The starting design is a 64-residue helical minibinder that lays its second, third and fourth helices against the protein component of ribonuclease P from Gammaproteobacteria. All structures here are computed, and each verdict on binding is a prediction drawn from a modeled interface, not a measurement.

Target sequence: MTTEGFAKTSRLLNAKDYKQVFDNARLKVSTPELLFLAHPNQSDHARLGLVIAKKHVKLAVGRNRIKRVVRDSFRHHQSELAGLDIVVLARKGLATLDKQQLHHSCRQMWQQLQKRVEKQQRQAAQQRREANSCDQS

Starting binder sequence: FPDMIRALEEAAENGGTVSEVLKQFPNDFEIFFERVIAEDYSDEVDRITDLLIYVLDKEMRAQQ

A model of the two together, with the target as the first chain:
């Protein structure tokens, strides 16, 4: 069992944490096999939650393999994902990916999330500048 | 979960959102997420998960 590599501070811990991500999932990124939902949190670190339906990955050993790969990939990118609560959902076809394919998909998805966050931050900053200049109406 | 599942099915067919259903059935979603955290993936939990993904996919397409 290799459970010691995923600290409690890196996990969504309760139903409230999950509900906040689903209720406020403004950042959505997907591949045919995975759906990532993200919500800005109020901390300076990232947290991860996983939803892997048995229907998509029937055997528990397969689900545990996927969780390990996703969590390991998350750990390697965790500083770059700071400030996000992220839920990863399994879609059809996830069980057909080997370890390298799954790592590659995760890496692409982390990078897409970062680009979406940067775009939203630029848009928010631009709207703030526009709001400040609206004093001259 | 039967009312929440029906609401998700309606959202899937008629273009609603997960957030709207979540706000309508907060206690049911709390129980659902508690089962997800406990890794209690029954047929019912799987059905709800599939509906969530389907509705979220439709939300993503509508935003494009």
């Amino acid at each position: 069992m290799t459970t010691e590599g995923f600290a409690k501070t890196s996990r969504l811990l309760n139903a409230k944490d999950y509900k906040q991500v689903f209720d406020n999932a403004r950042l959505k990124v997907s591949t045919p096999e995975l759906l990532f939902l993200a919500h800005p949190n109020q901390s300076d670190h990232a947290r991860l939650g996983l939803v892997i339906a048995k229907k998509h990955v029937k055997l528990a050993v397969g689900r545990n393999r996927i969780k390990r790969v996703v969590r390991d990939s998350f750990r390697h990118h965790q500083s770059e994902l700071a400030g996000l609560d992220i839920v990863v959902l399994a879609r059809k076809g996830l069980a057909t990916l080997d370890k390298q394919q799954l790592h590659h998909s995760c890496r692409q998805m982390w990078q897409q999330l970062q680009k979406r966050v940067e775009k939203q931050q630029r848009q928010a900053a631009q709207q703030r500048r526009e709001a400040n200049s609206c004093d001259q109406s | 979960f039967p009312d929440m599942i029906r609401a998700l099915e309606e959202a899937a067919e008629n273009g609603g959102t997960v957030s709207e259903v979540l706000k309508q059935f907060p206690n049911d979603f709390e129980i659902f997420f508690e089962r997800v955290i406990a890794e209690d993936y029954s047929d019912e939990v799987d059905r709800i998960t599939d509906l969530l993904i389907y509705v979220l996919d439709k939300e993503m397409r509508a935003q494009q």

Binder helices 2 and 3 meet the target helix bearing Tyr18, Lys19, Phe22 and Asp23. Helix 4 crosses the target's strands at Leu35, Leu37 and Leu89, and acidic binder side chains pair with the target's Lys28, Lys55, Lys67 and Arg91. Each mutant is compared with its parent, the best design so far. Substitutions always refer to the binder.

## Mutant 1: S19E+E34R

If the binder takes on S19E+E34R, its engagement with the target will likely be preserved. Ser19 hydrogen-bonds to target Asp23, whereas Glu19 sets a like charge beside it, with no evident net penalty. Position 34 only grazes target Ala15 either way. The parent stays.

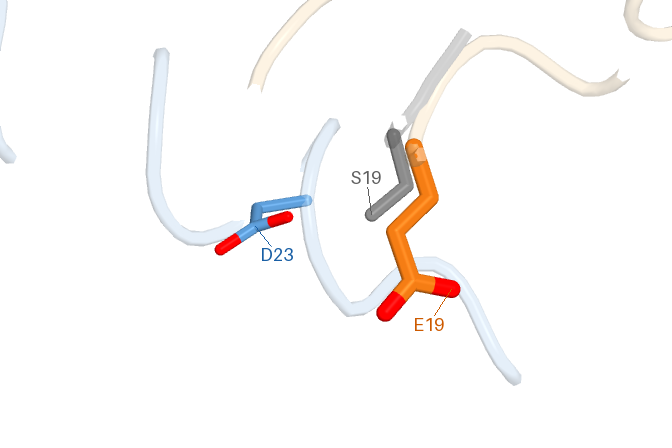
S19E beside target Asp23, with the old side chain gray, the new one orange and the target blue. In every panel, a dashed line is a polar contact in that particular model; the text follows the consensus of the predictions, so the two can differ.

## Mutant 2: F29E+D57R

The predicted effect of F29E+D57R on binding is neutral. Arg57 trades a salt bridge to target Arg91 for like-charge packing and a hydrogen bond to Ser30. Glu29 newly reaches target Lys19 but lies near acidic Asp23. Gains and losses may cancel, and the parent is kept.

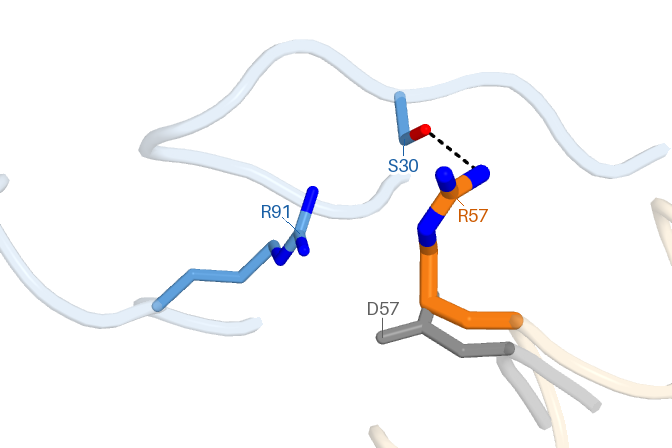
D57R with target Ser30 and Arg91.

## Mutant 3: K23H+L56F

Introducing K23H+L56F raises predicted affinity. Lys23 scarcely reaches target Asp23, but His23 rests against it and forms a hydrogen bond. Phe56 keeps leucine's target partners, Phe22, Lys28, Leu35 and Leu37, and may fill this largely nonpolar patch more fully. Either substitution could be responsible, and both pass into the new parent.

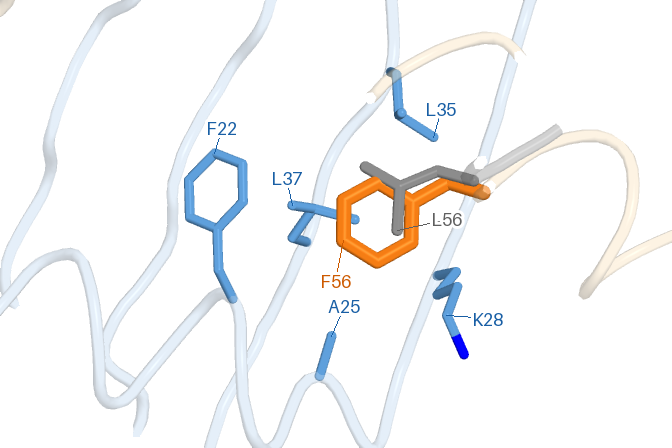
L56F among target Phe22, Lys28, Leu35 and Leu37.

## Mutant 4: V18Y+D50N

With V18Y+D50N, engagement will likely be severely impaired. Tyr18 reaches target Phe22 and Asp23, hydrogen-bonding to the latter, while binder Ser19 loses a hydrogen bond there. Neutral Asn50 still bonds to target His56 but gives up the Lys55 salt bridge, and binder Glu59 loses its bridge to target Lys28. These polar losses may add up. Neither substitution is kept.

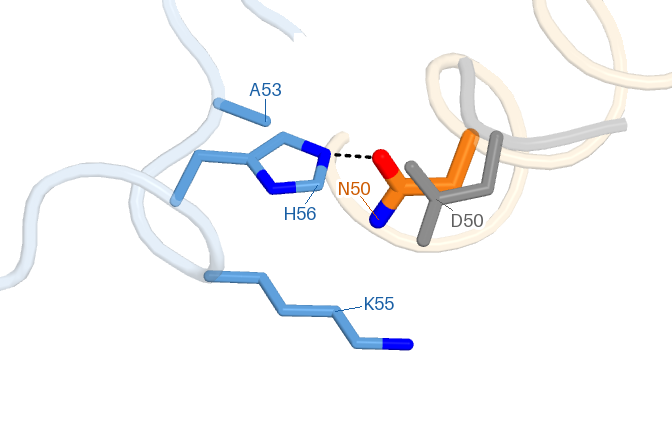
D50N near target Ala53, Lys55 and His56.

## Mutant 5: V36A+D50K

The computed effect of V36A+D50K is negative. The short Ala36 loses most of valine's contact with target Val51. Lys50 forfeits aspartate's bonds to target Lys55 and His56 and brings positive charges together. Poorer packing and repulsion are both plausible causes, and the parent stands.

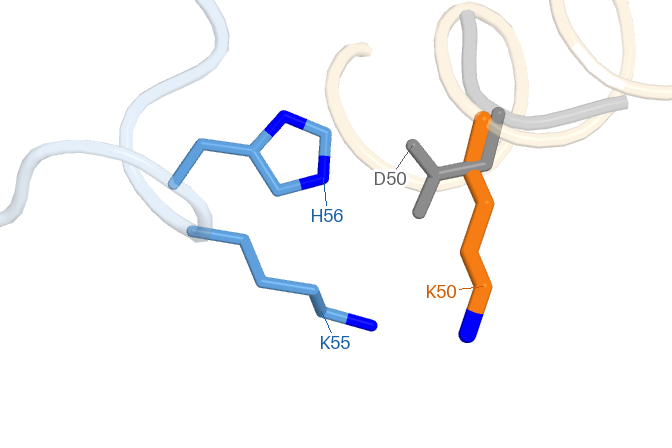
D50K beside target Lys55 and His56.

## Mutant 6: L22Y+D50N

Introducing L22Y+D50N lowers expected affinity. Tyr22 retains leucine's contacts with target Lys19 and Asp23 but leaves Phe22, suggesting that the ring fits this site less well. Asn50 again lacks the salt bridge to target Lys55, so the cause cannot be assigned to one position. The parent stays.

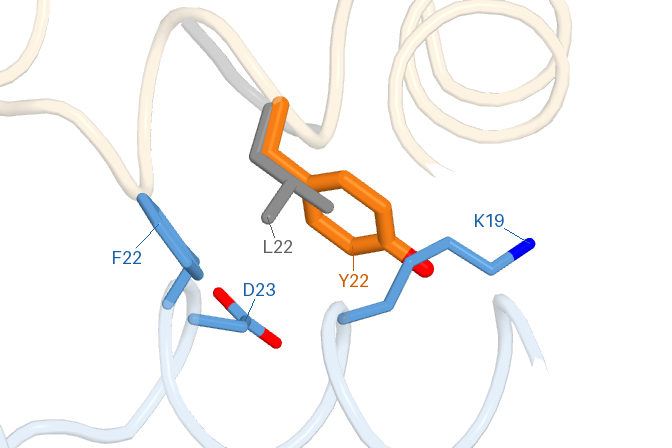
L22Y with target Lys19, Phe22 and Asp23.

## Mutant 7: F33R+E39S

If the binder acquires F33R+E39S, engagement is predicted to fall sharply. Phe33 lies across target Ala15, Tyr18, Lys19 and Phe22. Arg33 abandons the last two and bonds to the target backbone at Leu13, probably a poor exchange for aromatic packing. Ser39 also reduces a salt bridge with target Lys67 to a hydrogen bond. The pair is discarded.

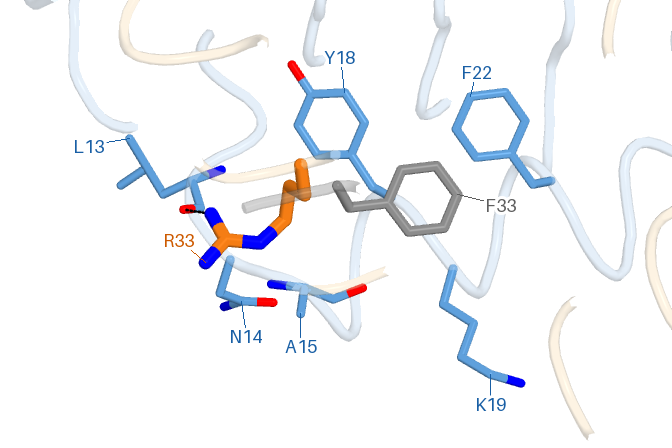
F33R among target Leu13, Asn14, Ala15, Tyr18, Lys19 and Phe22.

## Mutant 8: L22W+M60W

The modeled effect of L22W+M60W is negative. Trp22 contacts target Tyr18 instead of Asp23, and binder His23 also loses its hold on Asp23. Trp60 keeps target Lys28 but exchanges Val29 for Ala25, Arg26 and Leu27. The bulky rings appear to find new surface at the expense of existing contacts, and the parent is retained.

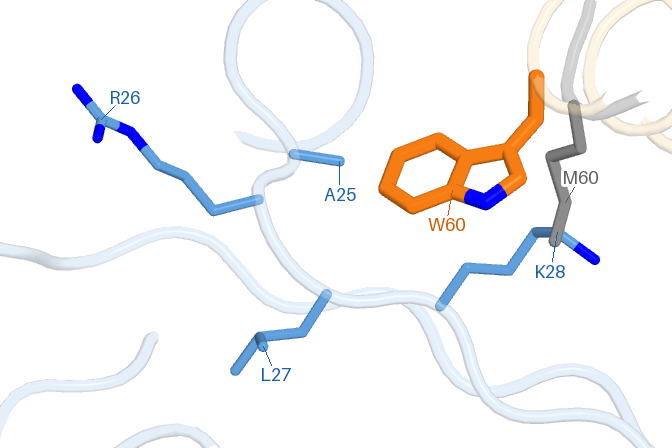
M60W near target Ala25, Arg26, Leu27 and Lys28, with the old binder laid onto the new pose.

## Mutant 9: L22I+Q63E

Introducing L22I+Q63E increases predicted affinity. Ile22 preserves leucine's packing against target Lys19, Phe22 and Asp23. Gln63 only brushes target Lys28, whereas Glu63 forms a salt bridge with it. The added charge pair is the more visible explanation, although isoleucine's shape may contribute. Both are carried forward.

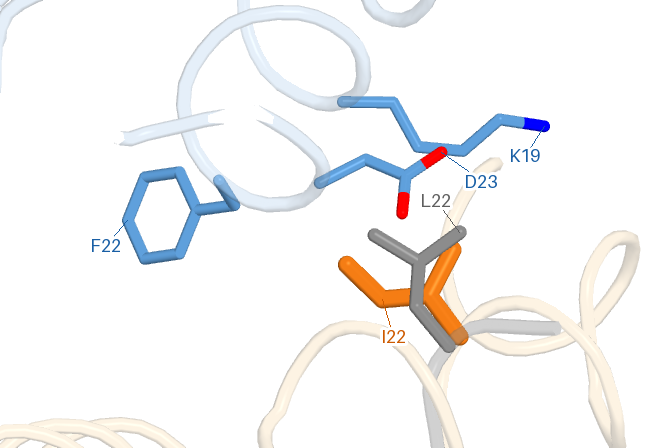
L22I against target Lys19, Phe22 and Asp23.

## Mutant 10: E30D+E34D

With E30D+E34D, engagement will likely remain about the same. Asp30 turns a marginal contact with target Lys19 into a salt bridge, while position 34 still only skims target Ala15. The new bridge may be too exposed to water to add much. The parent is unchanged.

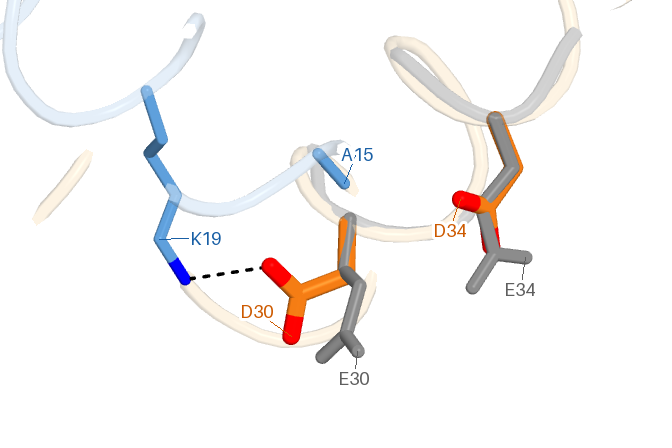
E30D+E34D near target Ala15 and Lys19.

## Mutant 11: F29L+I37V

The predicted effect of F29L+I37V is unfavorable. Leu29 packs more closely against target Lys19, but binder Ile22 loses that contact. Val37 touches target Asn14 and Tyr18 as isoleucine does, with one carbon fewer. The contacts offer no clear explanation, and the parent stays.

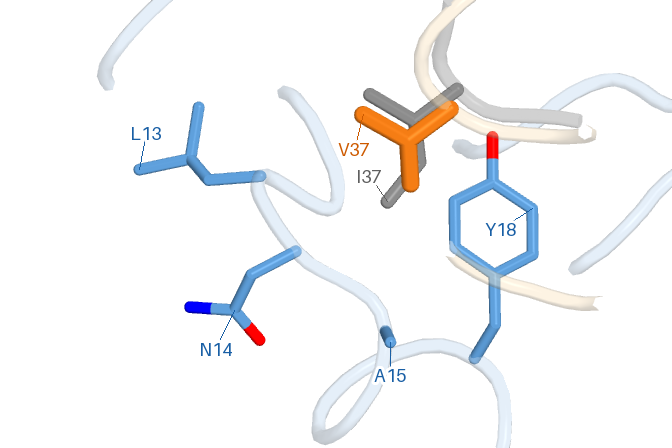
I37V beside target Asn14 and Tyr18.

## Mutant 12: E34D+D50E

Introducing E34D+D50E leaves computed affinity about level. Glu50 keeps the salt bridge to target Lys55 but drops the hydrogen bond to His56, and Asp34 remains peripheral. That hydrogen bond therefore seems dispensable. Neither change is adopted.

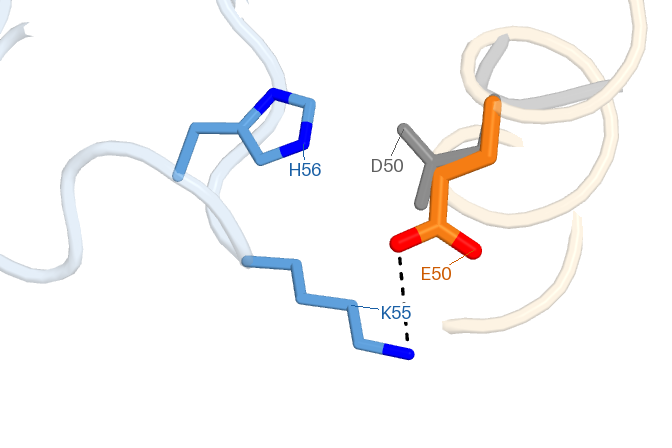
D50E with target Lys55 and His56.

## Mutant 13: Y41W+D50Y

If the binder takes on Y41W+D50Y, engagement will likely be enhanced. Tyr41 touches target Ile52 and bonds to its backbone. Trp41 gives up that bond but spreads along the target loop over Ile52, Ala53 and Lys54. Tyr50 makes no lasting contact, so the bridge to target Lys55 is not essential here. The broader ring at 41 plausibly outweighs its loss, and this mutant becomes the parent.

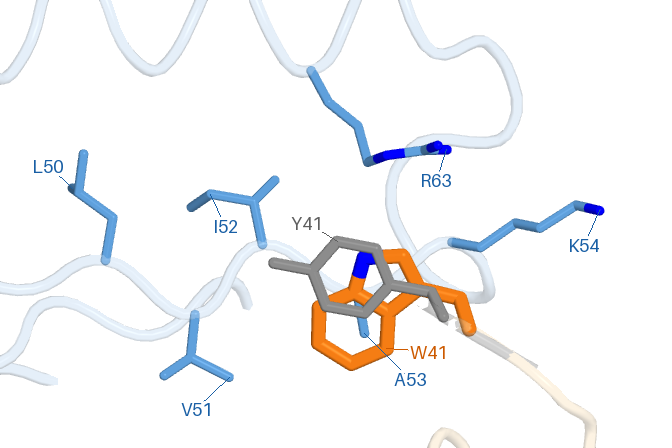
Y41W along target Ile52, Ala53 and Lys54.

## Mutant 14: D46P+E59P

The modeled effect of D46P+E59P is strongly negative. Pro46 loses aspartate's hydrogen bonds to the target backbone at Lys54 and Lys55, and Pro59 loses the salt bridge to target Lys28. Proline also lacks the amide hydrogen used in helical bonding, so either substitution may distort helix 4. The parent is kept.

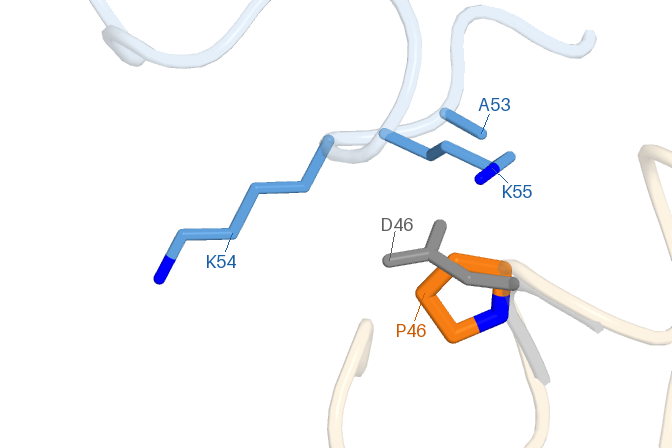
D46P near target Ala53, Lys54 and Lys55.

## Mutant 15: F33Y+V36I

Introducing F33Y+V36I reduces predicted affinity. Tyr33 keeps phenylalanine's partners, and Ile36 still meets target Val51. However, binder Ser19 loses part of its contact with target Asp23, and binder Ile22 leaves target Lys19. The added hydroxyl or methyl group may nudge the helices out of position. The parent stands.

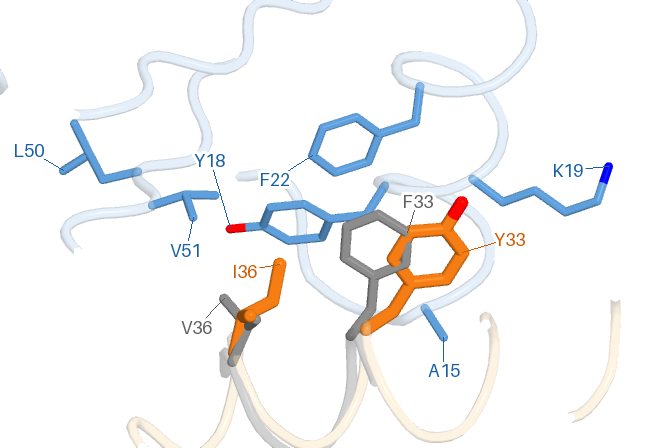
F33Y+V36I with target Ala15, Tyr18, Lys19, Phe22 and Val51.

## Mutant 16: I22H+T49F

With I22H+T49F, engagement is expected to be much weaker. His22 leaves target Phe22 and bonds to Asp23, which binder His23 releases. Thr49 touches target Ala53, while Phe49 also reaches Val51, His56, Leu89 and Ala90. That wider reach may reflect crowding, or may simply fail to repay the losses on helix 2. Both are set aside.

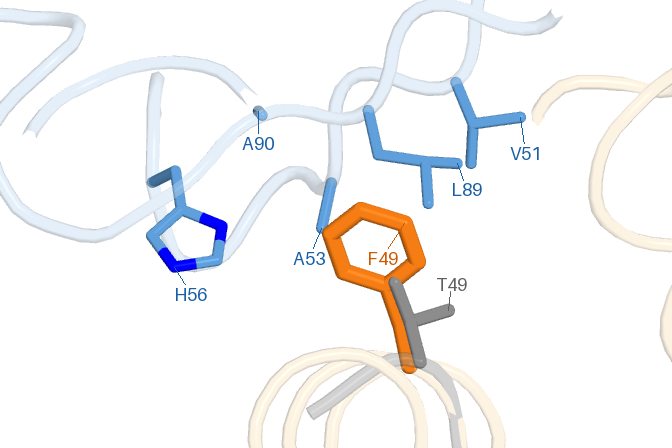
T49F among target Val51, Ala53, His56, Leu89 and Ala90.

## Mutant 17: F33Y+W41F

The computed effect of F33Y+W41F is strongly negative. Both rings keep their target partners, although binder Phe29 and Glu30 lose target Lys19 and Lys16, respectively. The contacts hardly explain so large a drop. A hydroxyl may be costly to bury at 33, and a smaller ring may cover less surface at 41. The parent stays.

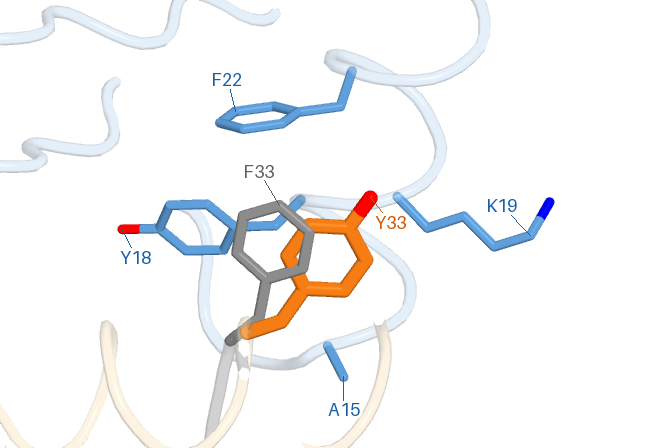
F33Y against target Ala15, Tyr18, Lys19 and Phe22.

## Mutant 18: E30D+W41Y

Introducing E30D+W41Y lowers predicted affinity. Asp30 exchanges contact with target Lys16 for a salt bridge to Lys19, while Tyr41 still spans target Ile52, Ala53 and Lys54. Since E30D is tolerated in mutant 10, the loss of tryptophan's larger ring is the likelier cause. The parent is retained.

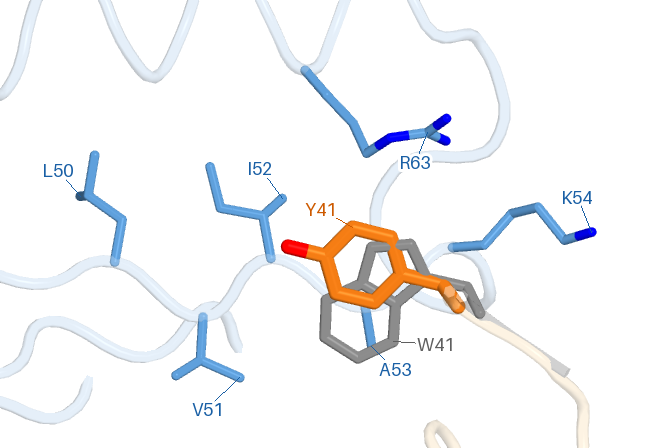
W41Y beside target Ile52, Ala53 and Lys54.

## The final design and the target's preferences

The best design is mutant 13, which carries L22I+K23H+Y41W+D50Y+L56F+Q63E and is predicted to bind far better than the start, with a confidently modeled interface.

Final binder sequence: FPDMIRALEEAAENGGTVSEVIHQFPNDFEIFFERVIAEDWSDEVDRITYLLIYVFDKEMRAEQ

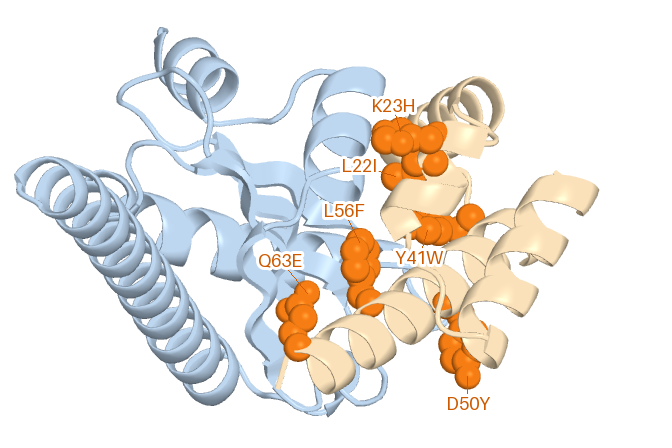
The final complex, with the target pale blue, the binder pale orange and side chains that differ from the start as orange spheres.

Because the substitutions come in pairs, preferences at single positions remain inferences. The predictions favor a nonpolar center, with binder Ile22, Phe33, Leu52 and Phe56 gathered around target Phe22. Binder Val36 and Ile37 extend this packing to target Val51 and Tyr18, and a broad tryptophan ring at 41 covers the target loop from Ile52 to Lys54.

Around that center, the models favor matched polar groups: binder Ser19 and His23 at target Asp23, Asp46 at the target's loop backbone, Glu39 at target Arg63 and Lys67, and Glu59 and Glu63 at target Lys28. Binder positions 19, 30, 34 and 57 tolerate some change, and 50 can do without its charge alongside Trp41. The predictions argue against rings at 22, arginine or tyrosine at 33, smaller rings at 41, a bulky residue at 49 and proline within helix 4.